# Substitutions in an antibody Fv against a Vibrio putative quinol monooxygenase

The binder covers a lysine-rich helix, the loop and strand that follow it, and a neighbouring helical stretch on a putative quinol monooxygenase from Vibrio. All structures and binding changes here are computed predictions, not experimental observations.

Target: MTTKTVVARIYANSKHTKLVEKSLQKLSQKVLNKEPGVLEYRLHRDSEIPNLYVMIESYENEEAFQHHLNTEHLKIFQKEIEGKLEELSWRELTPV

Starting design: VH: QVQLQQPGAELVKPGASVKLSCKASGYTFTGYIFHWVKQRPGRGLEWIGRIDTTTDSVKYNEKFKSKATLTVDKPSSTAYMQLSSLTSEDSAVYYCAREPATSDDDDLYWGQGTTLTVSS VL: QAVVTQESALTTSPGETVTLTCRSSTGAVATYMLANWVQEKPDHLFTGLIGGDLNRVPGVPARFSGSLIGDKAALTITGAQTEDEAIYFCALQYMLRMVFGGGTKLTVL

Co-folded model of the target and the binder:
């Protein structure tokens, strides 16, 4: 069994930074308290770029990650931030 | 309307096991989390554990890990808690409560409770 | 193991505003915890009042509101009524675990 590790970068539009942060906090609360198989879901702000956020995510396996991707609370988050980001990217990571 | 139906009372002997039921009606059974809660007079509420009806994932309070087993039966829309090796310490009112597993809605709905009496 | 602390008892009068609080021994109720409020009336009648998102459960009177105050969760009853006399439990959730507070007995005189 291989843990699924993901790093997501969320670059908010400067006009919407506060709303994006609040939405990310709400999402974190739902993920950590509703989803089985979530090992880590930690929201960070970049130390130098105030509207850049990083989510550090760990899941027990692929099934837990796929469950996360299909949750209603993630879809709600995506709708809340629609049109409010400069950039959104993520990468899957493999432990060494 | 959301309804969680629990038997009103159960009487069992020490050393036996019992399987308490929580039958759901008025909504789709899957997509919810069922919690089980113990209440003894003067002891407040103790959370026993939870079961997710979609994934069958279970999380237990460590205090109850060897005492309680949570299951669901999707065809009958019923959540179950089995309590094993019963003693007088297990005499209490046991509630089920449910919340959505994945929506923006975090509402808890409670059953009426089952009074369990463990008596020799 | 978290300990969740609530006032053991509060007394208020009809029409008054009262606030019940809920604190975790493990830190602020803030970003990562969900806080639910539940009312217990006689004959073991439990009713959810405030969901983890701090919104009222459908059908709950508007005088009940949930909030965060400092590092605590709070339940405010604006314009208390005699039927609000009950025991109020806070339930805090973190990492799929739930812990109940000891409950606050509210008396309305």

Numbering is sequential along each chain. Binder residues carry VH or VL, and unlabelled residues belong to the target. Initially, CDR-H3 faces Lys26, Lys30, Lys34 and the Thr71–His73 stretch, while the VL loops gather around Gln29 and Asn33.

## 1. VH T102E

In CDR-H3, VH Thr102 packs against Thr71 and Glu72 and hydrogen-bonds to His73 through its backbone. Outcome: binder predicted to be tighter than the starting design.

Glutamate keeps the packing and the backbone pairing with His73, and adds a hydrogen bond to the Glu72 backbone, which may account for the gain. This becomes the working design.

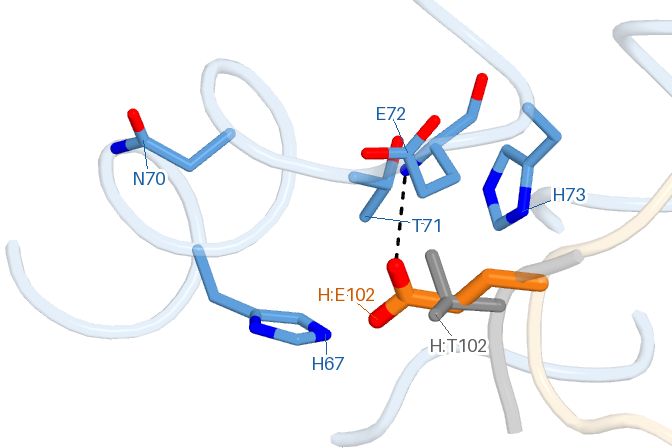
VH T102E near target His67, Thr71, Glu72 and His73, with the old side chain gray, the new one orange and target residues blue. Here and below, any dashes link polar atoms that lie close in one sampled model; the text counts only contacts that most of the models share.

## 2. VL L96R

VL Leu96, in CDR-L3, rests against Asn33 through Pro36, where the helix turns into a loop. Introducing arginine raises the predicted affinity.

The new side chain hydrogen-bonds to the backbone of Leu32, Glu35 and Val38. Helix ends expose carbonyl oxygens, which plausibly suit a long, positively charged donor. The substitution is kept.

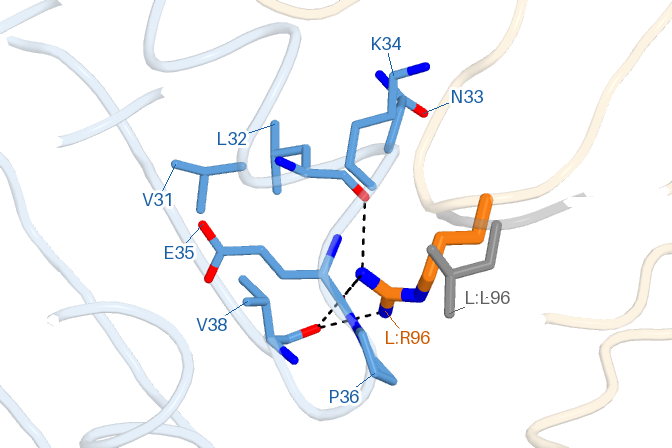
VL L96R beside target Leu32, Asn33, Glu35 and Val38.

## 3. VH A101S, VH S103G and VL N55S

In CDR-H3, VH Ala101 grazes Lys34 and the VH Ser103 backbone bonds to Lys30. VL Asn55, in CDR-L2, has no lasting contact. Together, the substitutions are expected to strengthen the complex.

The VH Gly103 backbone bonds to His73 instead, and VH Asp104 gains a salt bridge to Lys26, although VL Arg96 loses its bonds to the Leu32, Glu35 and Val38 backbone. Neither new serine adds a contact. Credit cannot be divided, and all three carry forward.

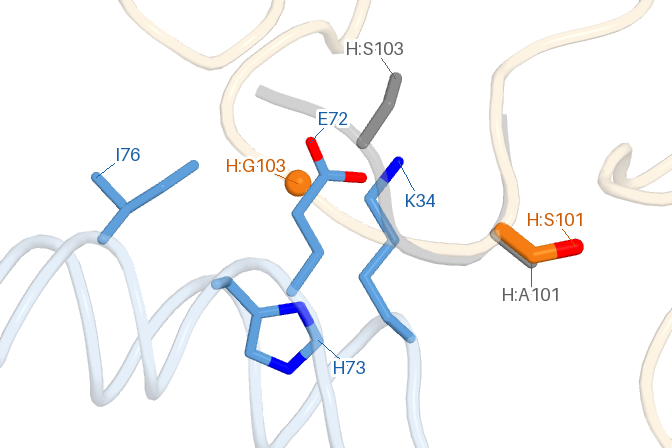
VH S103G and A101S with target Lys34, Glu72, His73 and Ile76.

## 4. VH V58I, VL Y32S and VL R96L

VH Val58, in CDR-H2, makes no stable contact. VL Tyr32, in CDR-L1, lies against Ser28, Leu32 and Arg42 and bonds to the Leu43 backbone, while VL Arg96 touches Asn33 and Pro36. Outcome: binder predicted to be looser than the working design.

VL Ser32 retains only a backbone bond to Asn33, VL Leu96 offers only packing, and VH Ile58 stays uninvolved. This candidate cannot separate their effects and is dropped.

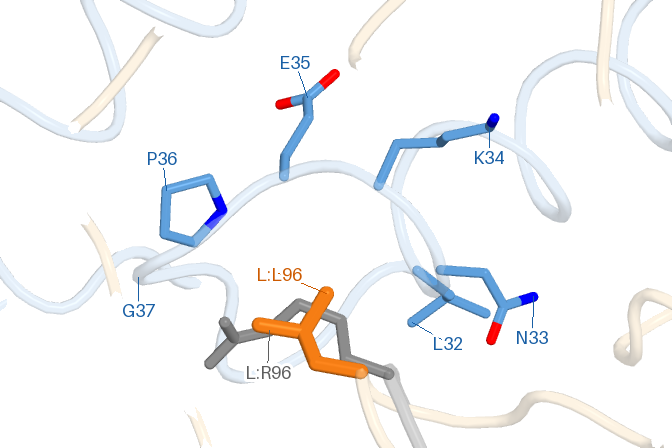
VL R96L beside target Asn33, Lys34, Glu35 and Pro36.

## 5. VH D104L

VH Asp104, in CDR-H3, forms a salt bridge with Lys26, bonds to Lys30 through its backbone and touches Ile76, but sits near the like charge of Glu80. Introducing leucine lowers the computed affinity.

Leucine keeps the Lys30 and Ile76 contacts but has no charge. The attraction to Lys26 apparently outweighs any repulsion from Glu80, and aspartate stays.

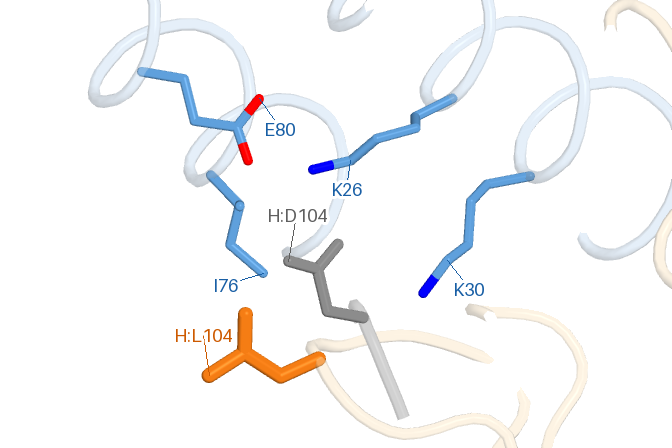
VH D104L among target Lys26, Lys30, Ile76 and Glu80.

## 6. VL R96L

This candidate changes only VL Arg96, which contacts Asn33 and Pro36. The substitution is expected to weaken the complex.

Leucine packs along Asn33 through Pro36 but loses the hydrogen bond to Asn33. Nonpolar contact seems a poor replacement for arginine at this polar turn, and this could suffice to explain candidate 4. Arginine remains.

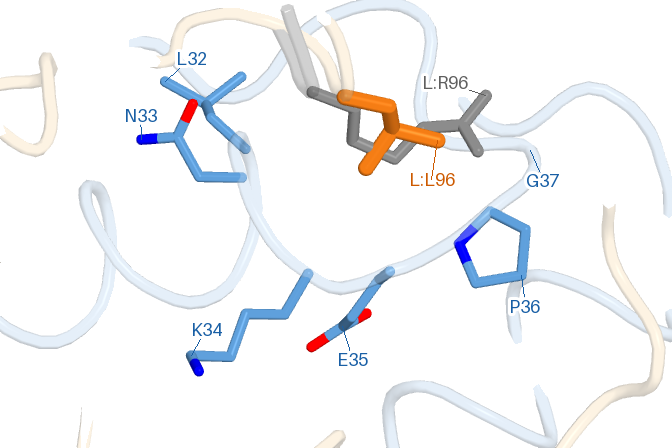
VL R96L against the target stretch from Leu32 to Gly37.

## 7. VL A30T

VL Ala30, in CDR-L1, bonds to Gln29 through its backbone. Outcome: binder predicted to be tighter than the working design.

Threonine has no persistent target contact, so local contacts do not explain the gain. It may act indirectly, since VH Asp104 now packs against Lys26, the VH Asp105 backbone bonds to Lys34, and VL Met95 reaches Leu39. The substitution joins the working design.

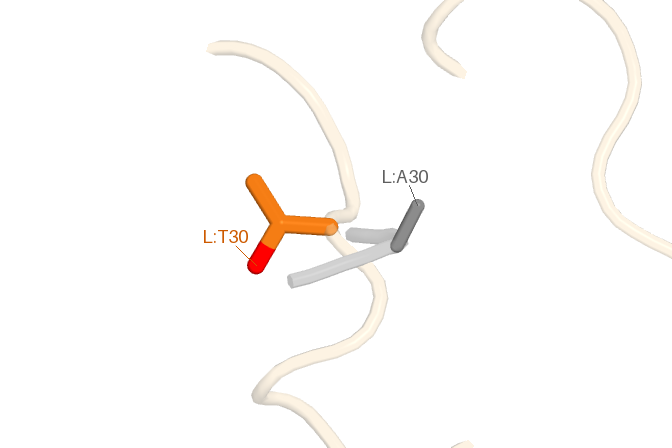
VL A30T, with the old binder laid onto the new pose and no target residue near enough to draw.

## 8. VL M33A

VL Met33, also in CDR-L1, makes a backbone hydrogen bond to Gln29. Introducing alanine reduces the modelled affinity.

That bond survives, but VL Met95 leaves Leu39 and VL Arg96 loses its renewed bonds to the Leu32 and Val38 backbone. Methionine may help position the VL loops, and it is retained.

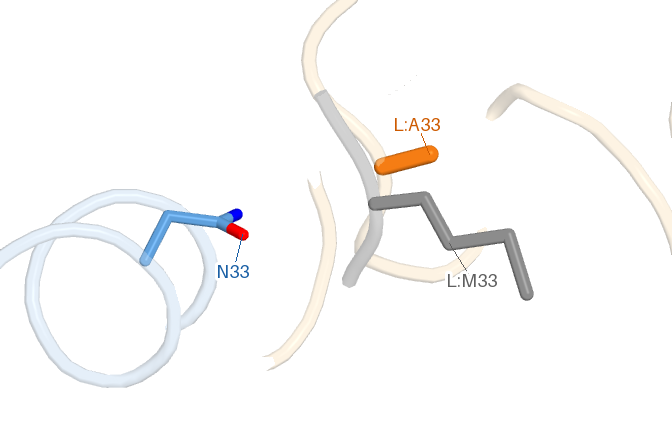
VL M33A near target Asn33.

## 9. VL R96H

VL Arg96 currently touches Asn33 and bonds to the backbone of Leu32, Glu35 and Val38. Histidine here is expected to weaken the complex.

The ring packs along the turn and bonds to the Asn33 and Glu35 backbone, but misses Leu32 and Val38. Shorter and mostly neutral, it probably lacks the reach or charge this site favors. The candidate is set aside.

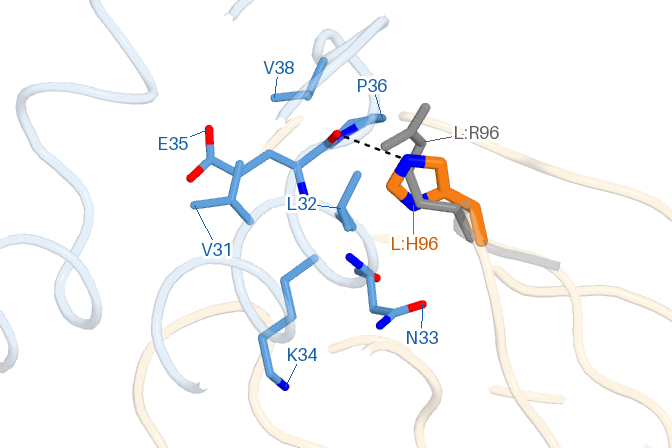
VL R96H with target Leu32, Asn33, Glu35 and Val38.

## 10. VH G103A and VL M33L

Both original residues bond through their backbones, VH Gly103 to His73 and VL Met33 to Gln29. Outcome: binder predicted to be far looser than the working design.

The modelled placement is too uncertain to read contacts from, leaving the cause unresolved. Neither substitution is adopted from this candidate.

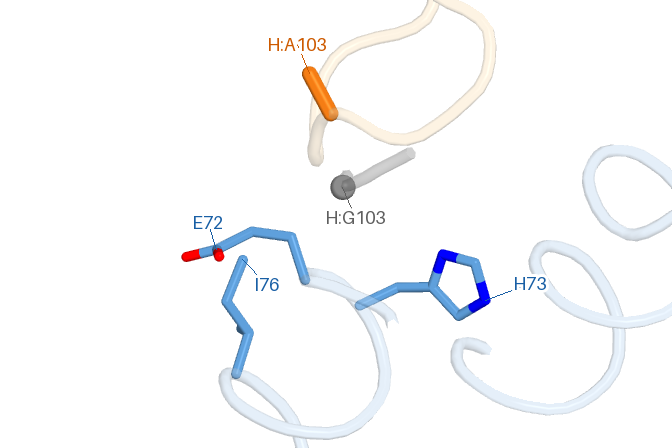
VH G103A near target Glu72, His73 and Ile76.

## 11. VH E102T

VH Glu102 packs against Thr71 and His73 and bonds to the Glu72 backbone. Restoring threonine keeps the predicted affinity about the same.

Threonine now makes that Glu72 bond too, which may explain why the advantage in candidate 1 does not recur. The working design keeps glutamate.

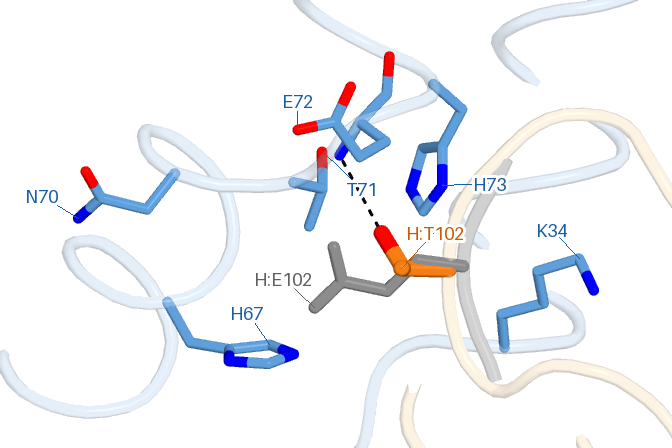
VH E102T beside target His67, Thr71, Glu72 and His73.

## 12. VL Y32S

VL Tyr32 spans Ser28, Leu32, Arg42 and the Leu43 backbone, and its own backbone bonds to Asn33. Serine is expected to leave the complex about as stable.

Only the Asn33 bond remains, so the ring's broad contact seems to contribute little overall. With no gain, tyrosine stays.

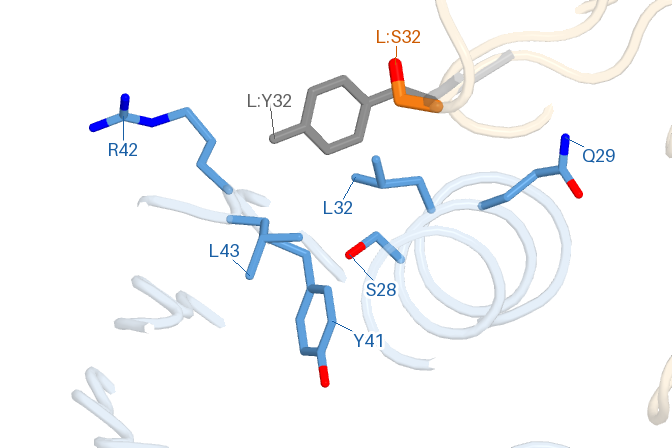
VL Y32S with target Ser28, Leu32, Arg42 and Leu43.

## 13. VH G103S

The VH Gly103 backbone bonds to His73. Outcome with serine: binder predicted to be on par with the working design.

Serine only brushes Lys30 and Ile76, while VH Glu102 picks up bonds to His67 and the His73 backbone. These shifts may offset the lost bond, and glycine appears dispensable. The working design is unchanged.

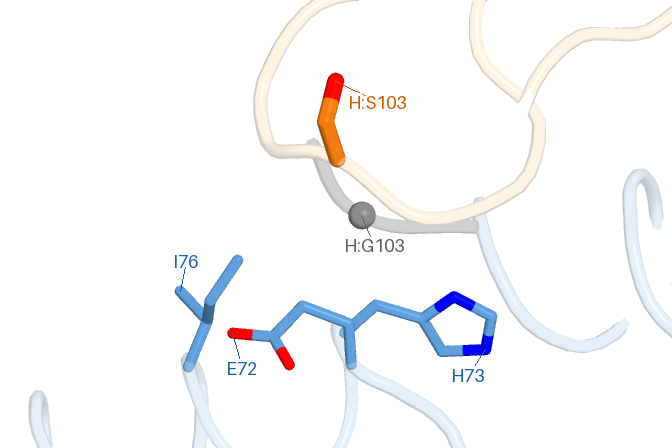
VH G103S facing target Glu72, His73 and Ile76.

## 14. VH F34Y and VH G103A

VH Phe34, in CDR-H1, has no regular target contact, while VH Gly103 bonds to His73. Introducing both substitutions raises the predicted affinity.

The VH Ala103 backbone bonds to Lys30, and VH Glu102 engages His67, Glu72 and His73 more fully. VH Tyr34 remains off the interface. Both are kept, though neither can be credited alone. Alanine's tolerance here casts suspicion on VL M33L, or the pairing, in candidate 10.

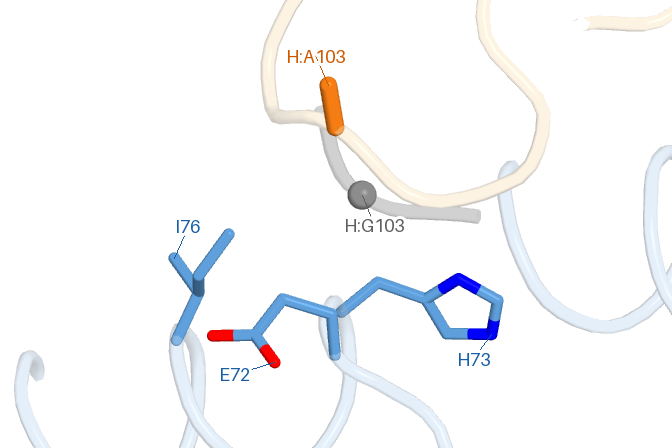
VH G103A alongside target Glu72, His73 and Ile76.

## 15. VH D104G and VL Y94S

VH Asp104 pairs with Lys26 and bonds to Lys30 through its backbone. VL Tyr94, in CDR-L3, makes a backbone bond to Asn33. The substitutions are expected to weaken the complex.

Both backbone bonds persist, but the salt bridge disappears and neighbouring CDR-H3 bonds to Lys30 and His73 are lost. This fits the charge loss in candidate 5, although VL Y94S may contribute. Both are dropped.

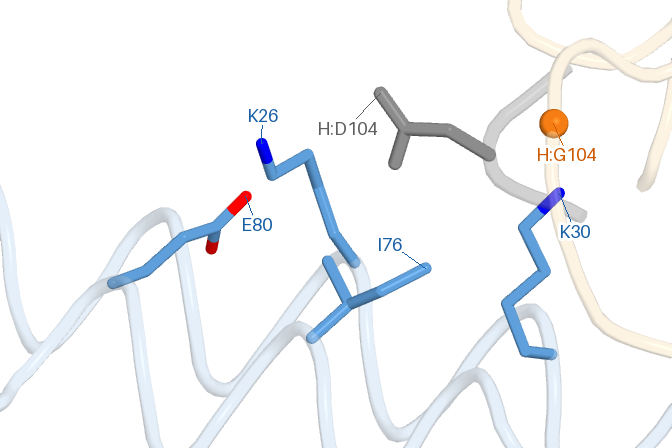
VH D104G among target Lys26, Lys30, Ile76 and Glu80.

## What the target wants

Candidate 14 is the best overall, predicted to bind far more tightly than the start, with a confidently modelled interface. Relative to the start, it carries VH F34Y, A101S, T102E and S103A, and VL A30T, N55S and L96R.

Final design: VH: QVQLQQPGAELVKPGASVKLSCKASGYTFTGYIYHWVKQRPGRGLEWIGRIDTTTDSVKYNEKFKSKATLTVDKPSSTAYMQLSSLTSEDSAVYYCAREPSEADDDDLYWGQGTTLTVSS VL: QAVVTQESALTTSPGETVTLTCRSSTGAVTTYMLANWVQEKPDHLFTGLIGGDLSRVPGVPARFSGSLIGDKAALTITGAQTEDEAIYFCALQYMRRMVFGGGTKLTVL

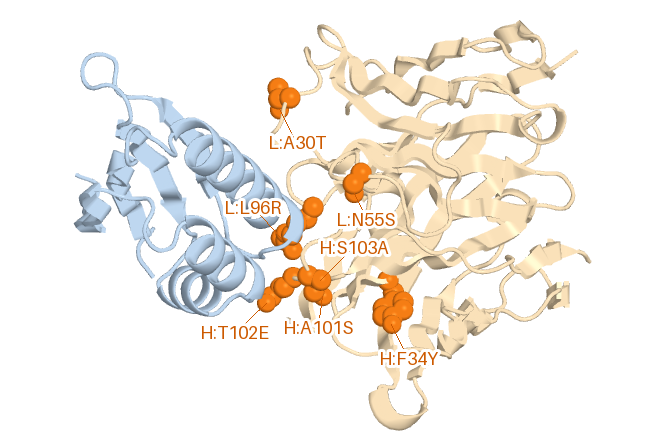
The final complex, with the target pale blue, the binder pale orange and side chains that differ from the start as orange spheres.

The predictions favor an acidic CDR-H3 facing the lysines. VH Asp104 pairs with Lys26, while VH Glu99 and VH Asp106, neither of them varied, pair with Lys34 and, for the latter, Lys30. VH 102 accepts glutamate or threonine against Thr71–His73, and VH 103 accommodates small residues.

At the helix end, arginine is preferred at VL 96, although its hydrogen bonds vary between models and it only packs in the final one. Gln29 and Asn33 are held largely by VL backbone groups, with threonine at VL 30 and methionine at VL 33 favored, perhaps for loop shape. The ring at VL 32 appears optional.

The predictions argue against removing the charge at VH 104, placing leucine or histidine at VL 96, shrinking VL Met33 to alanine, or combining VL M33L with VH G103A.